Mutating a nanobody against the toxin RelE

The target was the bacterial addiction module toxin RelE: MENVYKVELTRKARRNLNKIPQRITDNFWIWVEDVEMSGVRVARKTKSYHDEPLQGKRFGQRSIRLNQSYRAFYREKNNGVVELIEVLEINKHDY

The starting nanobody, numbered sequentially along its chain, was: DVQLQASGGGSVQAGGSLRLSCVASQNAKIGSVAGWYRQVPGSQRERVALIAGADTSYAGSVEGRFTISRDNAKNSIYLQMNNLKPEDSAVYYCRALIDGFYWGQGTQVTVSS

Predicted structure:
Amino acid sequence: MENVYKVELTRKARRNLNKIPQRITDNFWIWVEDVEMSGVRVARKTKSYHDEPLQGKRFGQRSIRLNQSYRAFYREKNNGVVELIEVLEINKHDY
Amino acid sequence: DVQLQASGGGSVQAGGSLRLSCVASQNAKIGSVAGWYRQVPGSQRERVALIAGADTSYAGSVEGRFTISRDNAKNSIYLQMNNLKPEDSAVYYCRALIDGFYWGQGTQVTVSS
């Protein structure tokens, strides 16, 4: 897979970011900056992001960890874009 | 219409200091994440300093000598560069989060021995 540098956010992801703590949105935007500077394939090598593929309802998506409670969900589109789908607080029942 | 204006570059002797400034246009507010980058001809642009909220980080080659800061009232970020070395010579760019990331125009820093 080719490295991808372009990041786009869905309207849902933008709404999520308006409602979560500033420290978490800072971590999200640092990740975006890393992707736009070095590409998503390089950003995945950063262990603290815990970038992993998802299963089940989110098959074809990946997540990164913004802290112990929050994750960002994304996919790589065929047009060479990383699409940020949503940013959510992880419920303990969802483990 | 969103613009970042970088300034403060110039020529100095090794060991000297410069302060770079980057101000966003009045119709755009710099968000919590911003940084300074530099580029020498023929190389990729490298991140020198990043500020995110109250946290700062630096490239190893400048740590202890450079300080990034912000002044939200002036809608600005700064880079204080102390103990400058010839290898710090480059075009410096600011980058700031507004509704996405934007680049400022470069400002030349030249350090002579």
């Amino acid at each position: 897979m080719e490295n991808v540098y372009k990041v786009e956010l869905t309207r849902k992801a933008r709404r999520n970011l308006n409602k979560i703590p500033q420290r978490i949105t800072d971590n999200f935007w640092i990740w975006v900056e890393d992707v736009e500077m070095s590409g998503v394939r390089v950003a995945r090598k950063t262990k603290s992001y815990h970038d992993e593929p998802l299963q089940g309802k989110r098959f074809g998506q990946r997540s990164i960890r913004l802290n112990q409670s929050y994750r960002a969900f994304y996919r790589e589109k065929n047009n060479g874009v990383v699409e940020l789908i949503e940013v959510l607080e992880i419920n303990k029942h969802d483990y | 219409d969103v613009q970042l204006q970088a300034s403060g570059g110039g020529s100095v002797q090794a060991g000297g200091s410069l302060r770079l400034s980057c101000v966003a246009s009045q119709n755009a507010k710099i968000g919590s994440v911003a940084g300074w980058y530099r580029q020498v001809p023929g190389s990729q642009r490298e991140r020198v300093a990043l500020i995110a909220g109250a946290d700062t980080s630096y490239a190893g080659s400048v740590e202890g000598r450079f300080t990034i800061s912000r002044d939200n009232a002036k809608n600005s970020i700064y880079l204080q560069m102390n103990n400058l070395k010839p290898e710090d010579s480059a075009v410096y760019y600011c980058r700031a989060l507004i509704d996405g990331f934007y680049w400022g125009q470069g400002t030349q820093v030249t350090v002579s021995s």

The site was a helical surface of RelE, where hydrophobic Trp29, Ile30, Val32 and Met37 lay among acidic Asp26, Glu33, Asp34 and Glu36, with Arg14 and Gln22 also within reach. Every structure and binding effect described here was computed, not measured. Mutations always refer to the nanobody, and each variant was compared with the parent sequence, the best design up to that point.

1. When alanine 28 to serine and serine 32 to glycine were introduced in CDR1, predicted binding became far looser. Ala28 had no steady contact, but Ser32 had hydrogen-bonded to the target's Gln22 and Asp26. Glycine lacks a hydroxyl, which may explain why no reliable complex emerged.

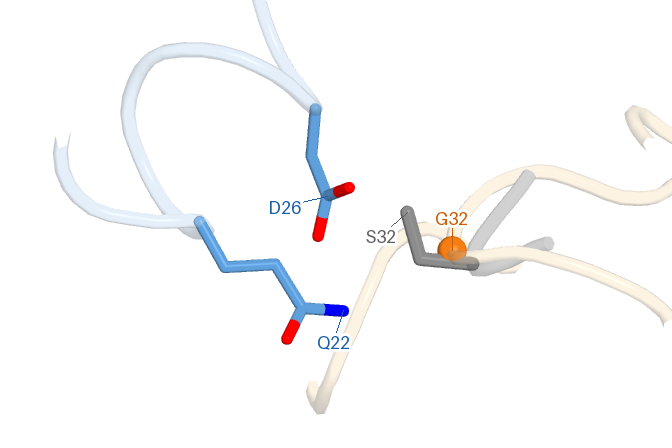
Serine 32 to glycine beside target Gln22 and Asp26, with the old side chain gray, the new one orange and target residues blue. Throughout, dashed lines are the polar contacts of just the one model drawn; the text goes by what most predictions agree on, which may be fewer bonds.

2. The variant with leucine 97 to proline and phenylalanine 101 to tyrosine was expected to bind much more weakly than the parent sequence. Both CDR3 residues had rested against RelE's Trp29, and Phe101 also against its Val32 and Glu33. The new pose was uncertain; proline restricts the backbone and could have distorted the loop.

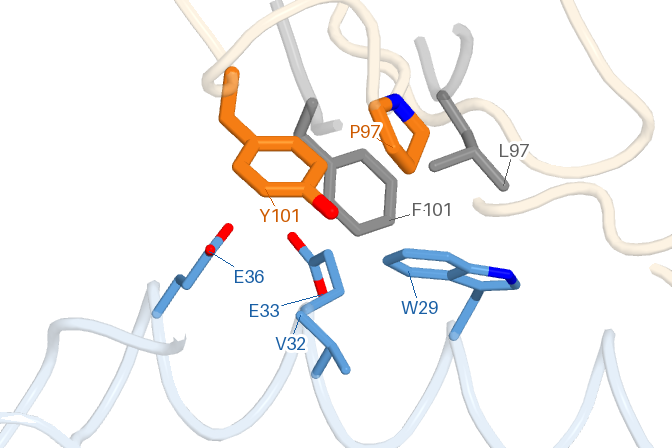
Leucine 97 to proline and phenylalanine 101 to tyrosine, overlaid on the parent pose near target Trp29, Val32, Glu33 and Glu36.

3. By the model's reckoning, serine 32 to glutamine with aspartate 55 to tyrosine made a far weaker binder. Asp55 in CDR2 had no stable partner. Glutamine can hydrogen-bond, but it may have been too long to replace serine beside the target's Gln22 and Asp26. The variant could not be placed with confidence.

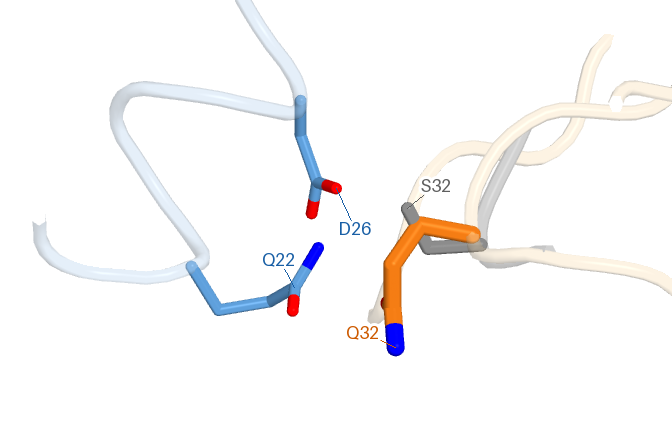
Serine 32 to glutamine, overlaid on the parent pose near target Gln22 and Asp26.

4. With glycine 53 to arginine and phenylalanine 101 to tyrosine, predicted recognition of the target was much poorer. Gly53 in CDR2 had only grazed RelE's Asp26. Arginine might seem a natural partner for that acid, but no dependable pose formed, and either its bulk or the tyrosine's added hydroxyl could have interfered.

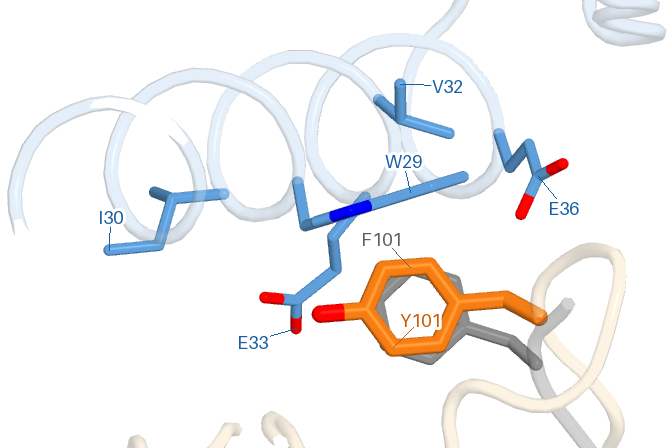
Phenylalanine 101 to tyrosine among target Trp29, Ile30, Val32, Glu33 and Glu36.

5. The takeaway for alanine 52 to asparagine with aspartate 55 to serine was that computed binding deteriorated. Ala52 in CDR2 had packed against the target's Ile30, while Asp55 had no lasting contact. A larger, polar amide plausibly suited that hydrophobic neighbor less well, although the new pose was unresolved.

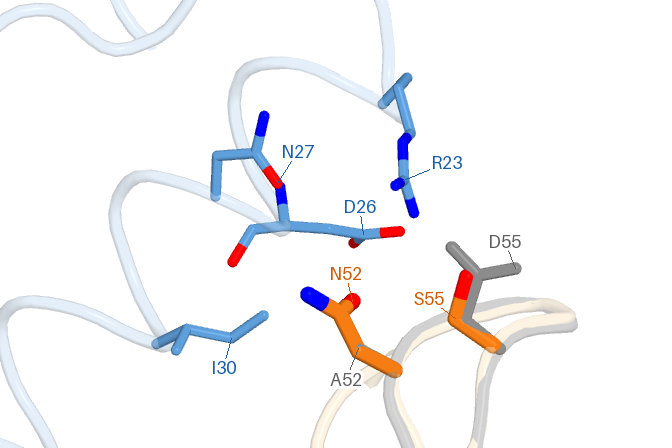
Alanine 52 to asparagine and aspartate 55 to serine, overlaid on the parent pose near target Arg23, Asp26, Asn27 and Ile30.

6. Introducing leucine 50 to phenylalanine, glycine 53 to alanine and phenylalanine 101 to histidine greatly loosened predicted binding. Leu50 had leaned on RelE's Ile30. The mutations added bulk to CDR2 and put a smaller, more polar ring by the target's Trp29. Without a trustworthy pose, their effects could not be separated.

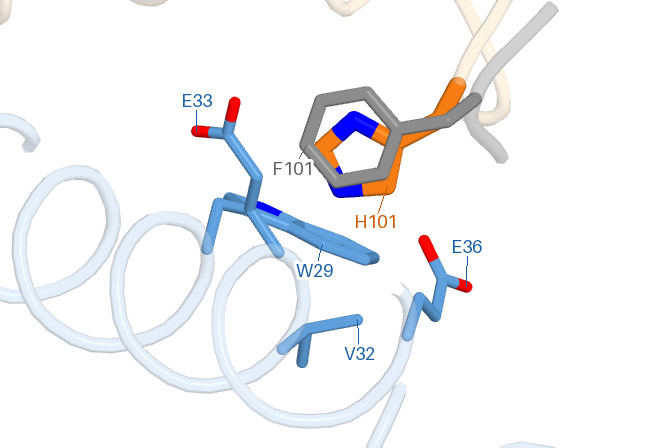
Phenylalanine 101 to histidine near target Trp29, Val32, Glu33 and Glu36.

7. The variant with aspartate 55 to glutamate and glycine 100 to arginine was expected to bind more strongly, and it became the parent sequence. Neither position touched the target steadily before or after, and the nanobody's Ser32 lost its hydrogen bond to RelE's Gln22. The contacts therefore did not explain the gain, though extra positive charge might favor an acidic site.

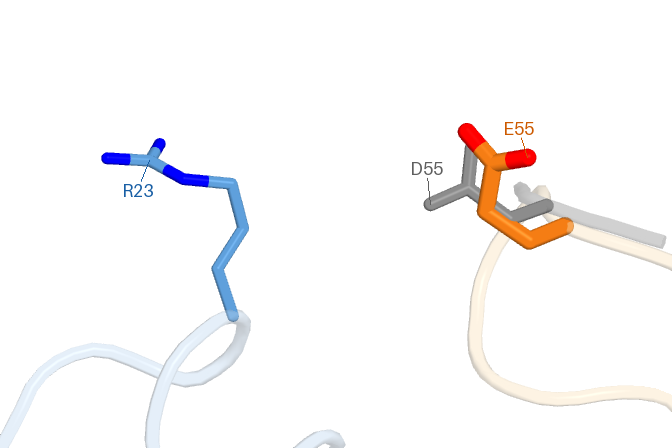
Aspartate 55 to glutamate near target Arg23.

8. As modelled, leucine 97 to isoleucine with aspartate 99 to glycine gave a much weaker binder, with no settled pose. Leu97 had packed on the target's Trp29, and Asp99 had made a backbone hydrogen bond with its Arg14. Isoleucine branches closer to the backbone and glycine adds flexibility, so either could have reshaped CDR3.

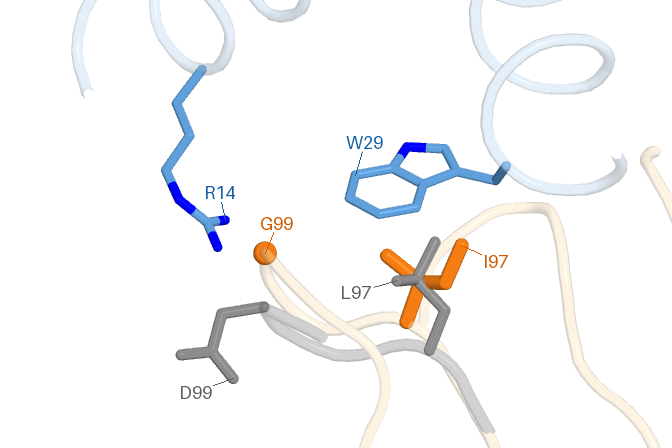
Leucine 97 to isoleucine and aspartate 99 to glycine near target Arg14 and Trp29.

9. In the variant with alanine 52 to serine and phenylalanine 101 to tyrosine, computed recognition was far poorer. Tyr101 kept the ring's packing and added a hydrogen bond to the backbone of RelE's Trp29. Ser52 lay against the target's Asp26 instead of Ile30, and the nanobody's Val33 also reached Asp26. The new contacts perhaps failed to repay the lost hydrophobic packing and the cost of burying hydroxyls.

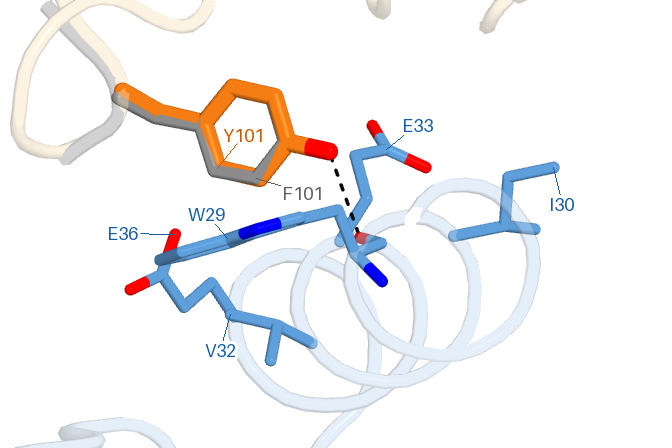
Phenylalanine 101 to tyrosine beside target Trp29, Ile30, Val32, Glu33 and Glu36.

10. For arginine 95 to lysine with phenylalanine 101 to isoleucine, the takeaway was a steep fall in predicted binding. Arg95 in CDR3 had formed salt bridges with the target's Glu33 and Glu36. Lysine preserved the charge, whereas isoleucine gave up the flat ring against RelE's Trp29 and Val32. No convincing pose showed which mattered more.

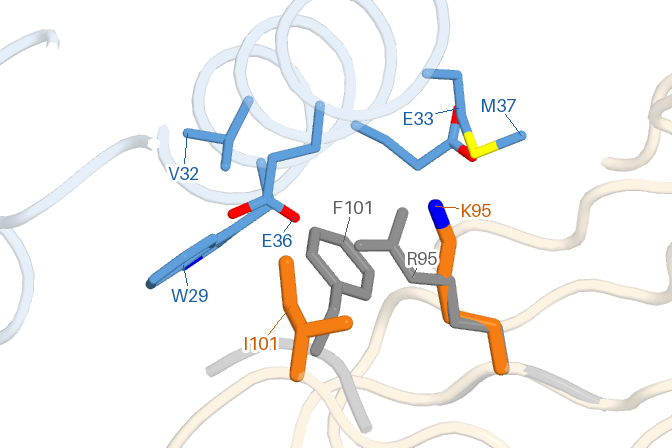
Arginine 95 to lysine and phenylalanine 101 to isoleucine, overlaid on the parent pose near target Trp29, Val32, Glu33, Glu36 and Met37.

11. When serine 32 to arginine and valine 33 to glutamine were introduced, modelled binding became much looser and the pose uncertain. In the parent sequence, Ser32 hydrogen-bonded to RelE's Asp26 and Val33 nestled against its Trp29. Long polar side chains may have crowded this part of CDR1, despite arginine's complementary charge.

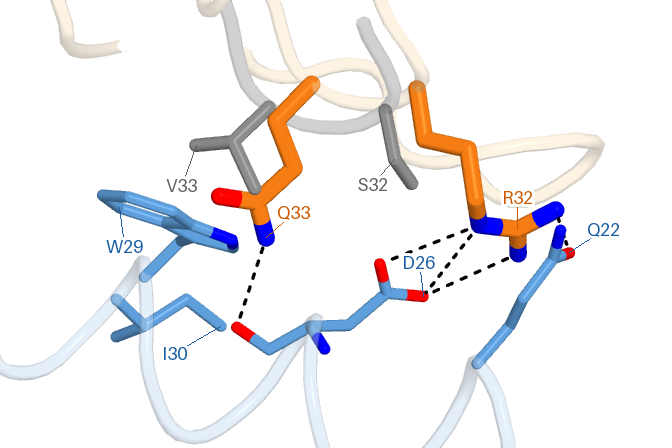
Serine 32 to arginine and valine 33 to glutamine near target Gln22, Asp26, Trp29 and Ile30.

12. The variant with leucine 97 to glycine and phenylalanine 101 to arginine was predicted to bind far more weakly. It had no reliable placement, probably because CDR3's hydrophobic cover for the target's Trp29 had been exchanged for a gap and a charge.

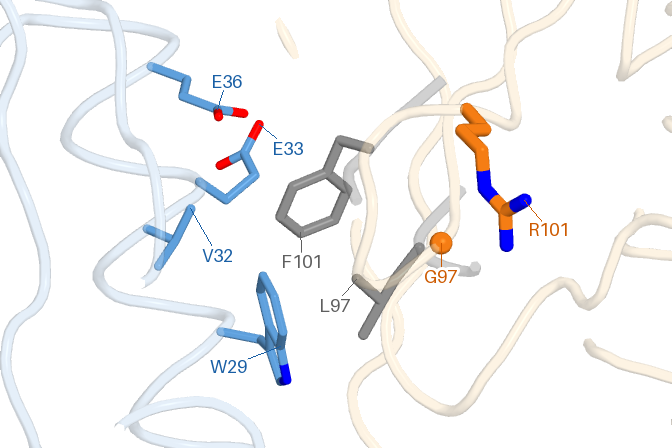
Leucine 97 to glycine and phenylalanine 101 to arginine, overlaid on the parent pose near target Trp29, Val32, Glu33 and Glu36.

13. By the model's estimate, glycine 31 to lysine, glutamate 55 to asparagine and aspartate 99 to glutamate made a stronger binder, which became the parent sequence. Positions 31 and 55 still lacked steady contacts, and Glu99 retained the backbone hydrogen bond with RelE's Arg14. The nanobody's Ser32 gained packing on target Gln22, and its Ala52 on target Asp26. Closer seating or a more positive net charge may have helped, but no single mutation could be credited.

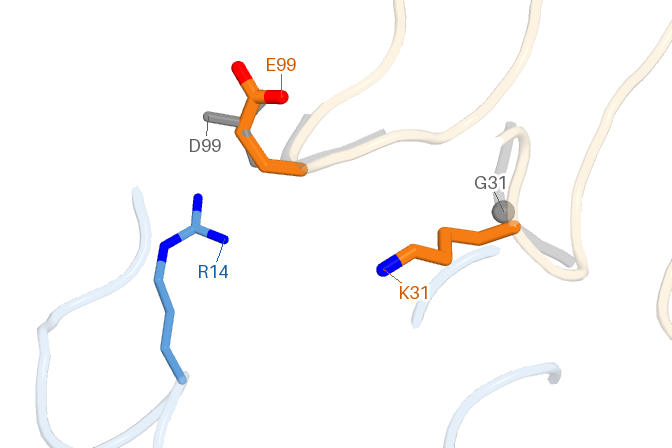
Glycine 31 to lysine and aspartate 99 to glutamate, shown with target Arg14.

14. With alanine 52 to asparagine and leucine 97 to valine, predicted recognition was much poorer and the pose unclear. Ala52 had fitted against the target's Asp26 and Ile30, where asparagine was again possibly too large or polar. The shorter valine may also have fallen short of RelE's Trp29.

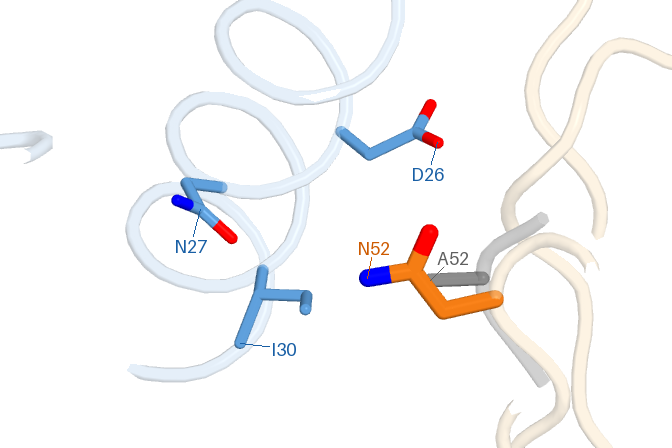
Alanine 52 to asparagine near target Asp26, Asn27 and Ile30.

15. The takeaway for valine 33 to serine, arginine 95 to threonine and glutamate 99 to proline was that computed binding deteriorated sharply. No credible pose remained. Serine offered less surface to the target's Asp26 and Trp29, threonine had no charge for its Glu33 and Glu36, and proline may have disturbed the backbone bond with its Arg14.

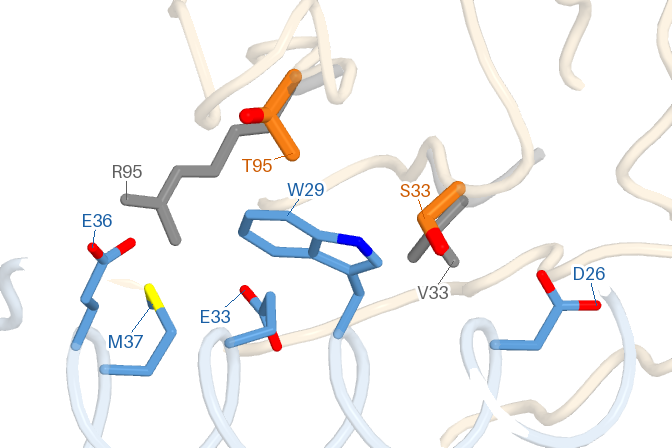
Valine 33 to serine and arginine 95 to threonine, overlaid on the parent pose near target Asp26, Trp29, Glu33, Glu36 and Met37.

16. Introducing serine 32 to lysine, alanine 52 to serine and phenylalanine 101 to tyrosine left predicted binding far looser, without a dependable pose. The last two had already fared badly together in variant 9. Lysine additionally removed the small hydroxyl that had bonded to RelE's Asp26.

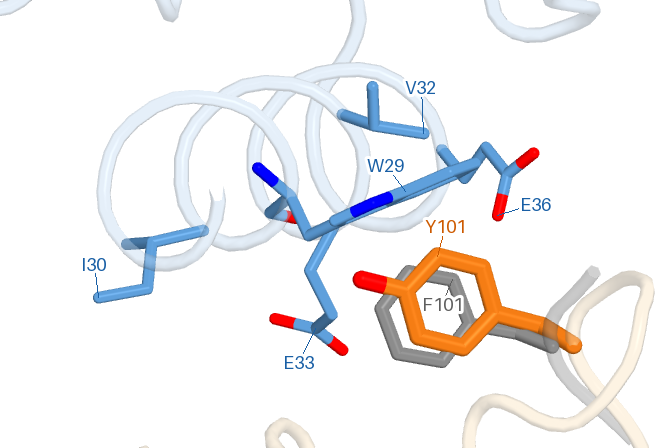
Phenylalanine 101 to tyrosine, overlaid on the parent pose near target Trp29, Ile30, Val32, Glu33 and Glu36.

17. The variant with leucine 50 to isoleucine and arginine 95 to lysine was expected to bind more strongly, and it was kept. Ile50 left the target's Ile30 and only brushed its Glu33. Lys95 held the salt bridge to RelE's Glu36 but not Glu33, and the nanobody's Phe101 gained packing on Glu36. These contacts did not clearly explain the gain. Lysine's acceptance here suggested that losing Phe101 had been the problem in variant 10, although the backgrounds differed.

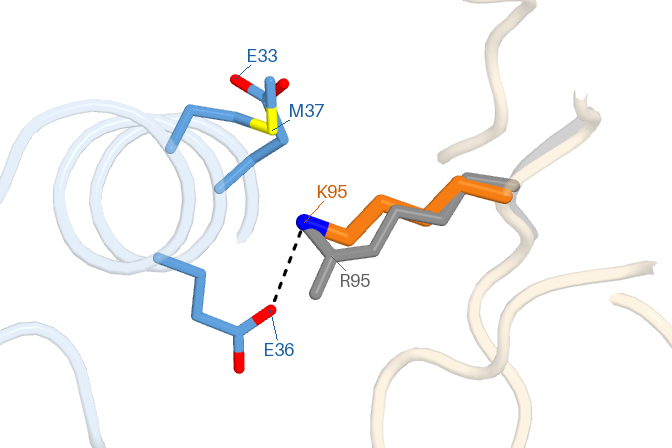
Arginine 95 to lysine near target Glu33, Glu36 and Met37.

Variant 17 was the best design overall, with a confidently modelled interface and predicted binding far better than at the start. It carried Lys31, Ile50, Asn55, Lys95, Glu99 and Arg100: DVQLQASGGGSVQAGGSLRLSCVASQNAKIKSVAGWYRQVPGSQRERVAIIAGANTSYAGSVEGRFTISRDNAKNSIYLQMNNLKPEDSAVYYCKALIERFYWGQGTQVTVSS

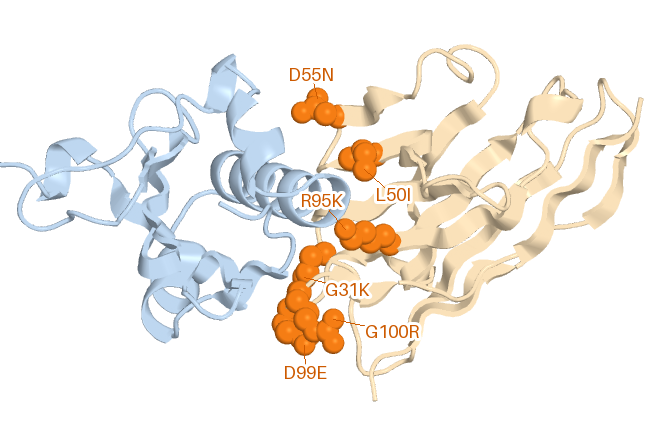
The final complex, with RelE pale blue, the nanobody pale orange and side chains that differ from the start as orange spheres.

Against this target, the predictions favored hydrophobic cover for RelE's Trp29, supplied by the nanobody's Val33, Leu97 and Phe101. They also favored small side chains near the target's Asp26: Ser32 to hydrogen-bond with it, and Ala52 to pack against it and Ile30. The acids further along were met by a positive residue at nanobody position 95, facing Glu36, and by framework Arg47, facing Glu33 and Asp34. Framework Tyr37 hydrogen-bonded to target Glu33 and joined Trp103 in covering target Met37, though none of these framework residues was varied. Either aspartate or glutamate at nanobody position 99 supported the backbone bond with RelE's Arg14.

The favored mutations were conservative swaps at contact positions and changes outside the steady contacts that, taken together, added positive charge. The predictions argued against replacing the nanobody's Ser32, Ala52, Leu97 or Phe101, even with close relatives, and against putting proline or glycine at positions 97 and 99. Because every variant combined mutations, these preferences remain inferences.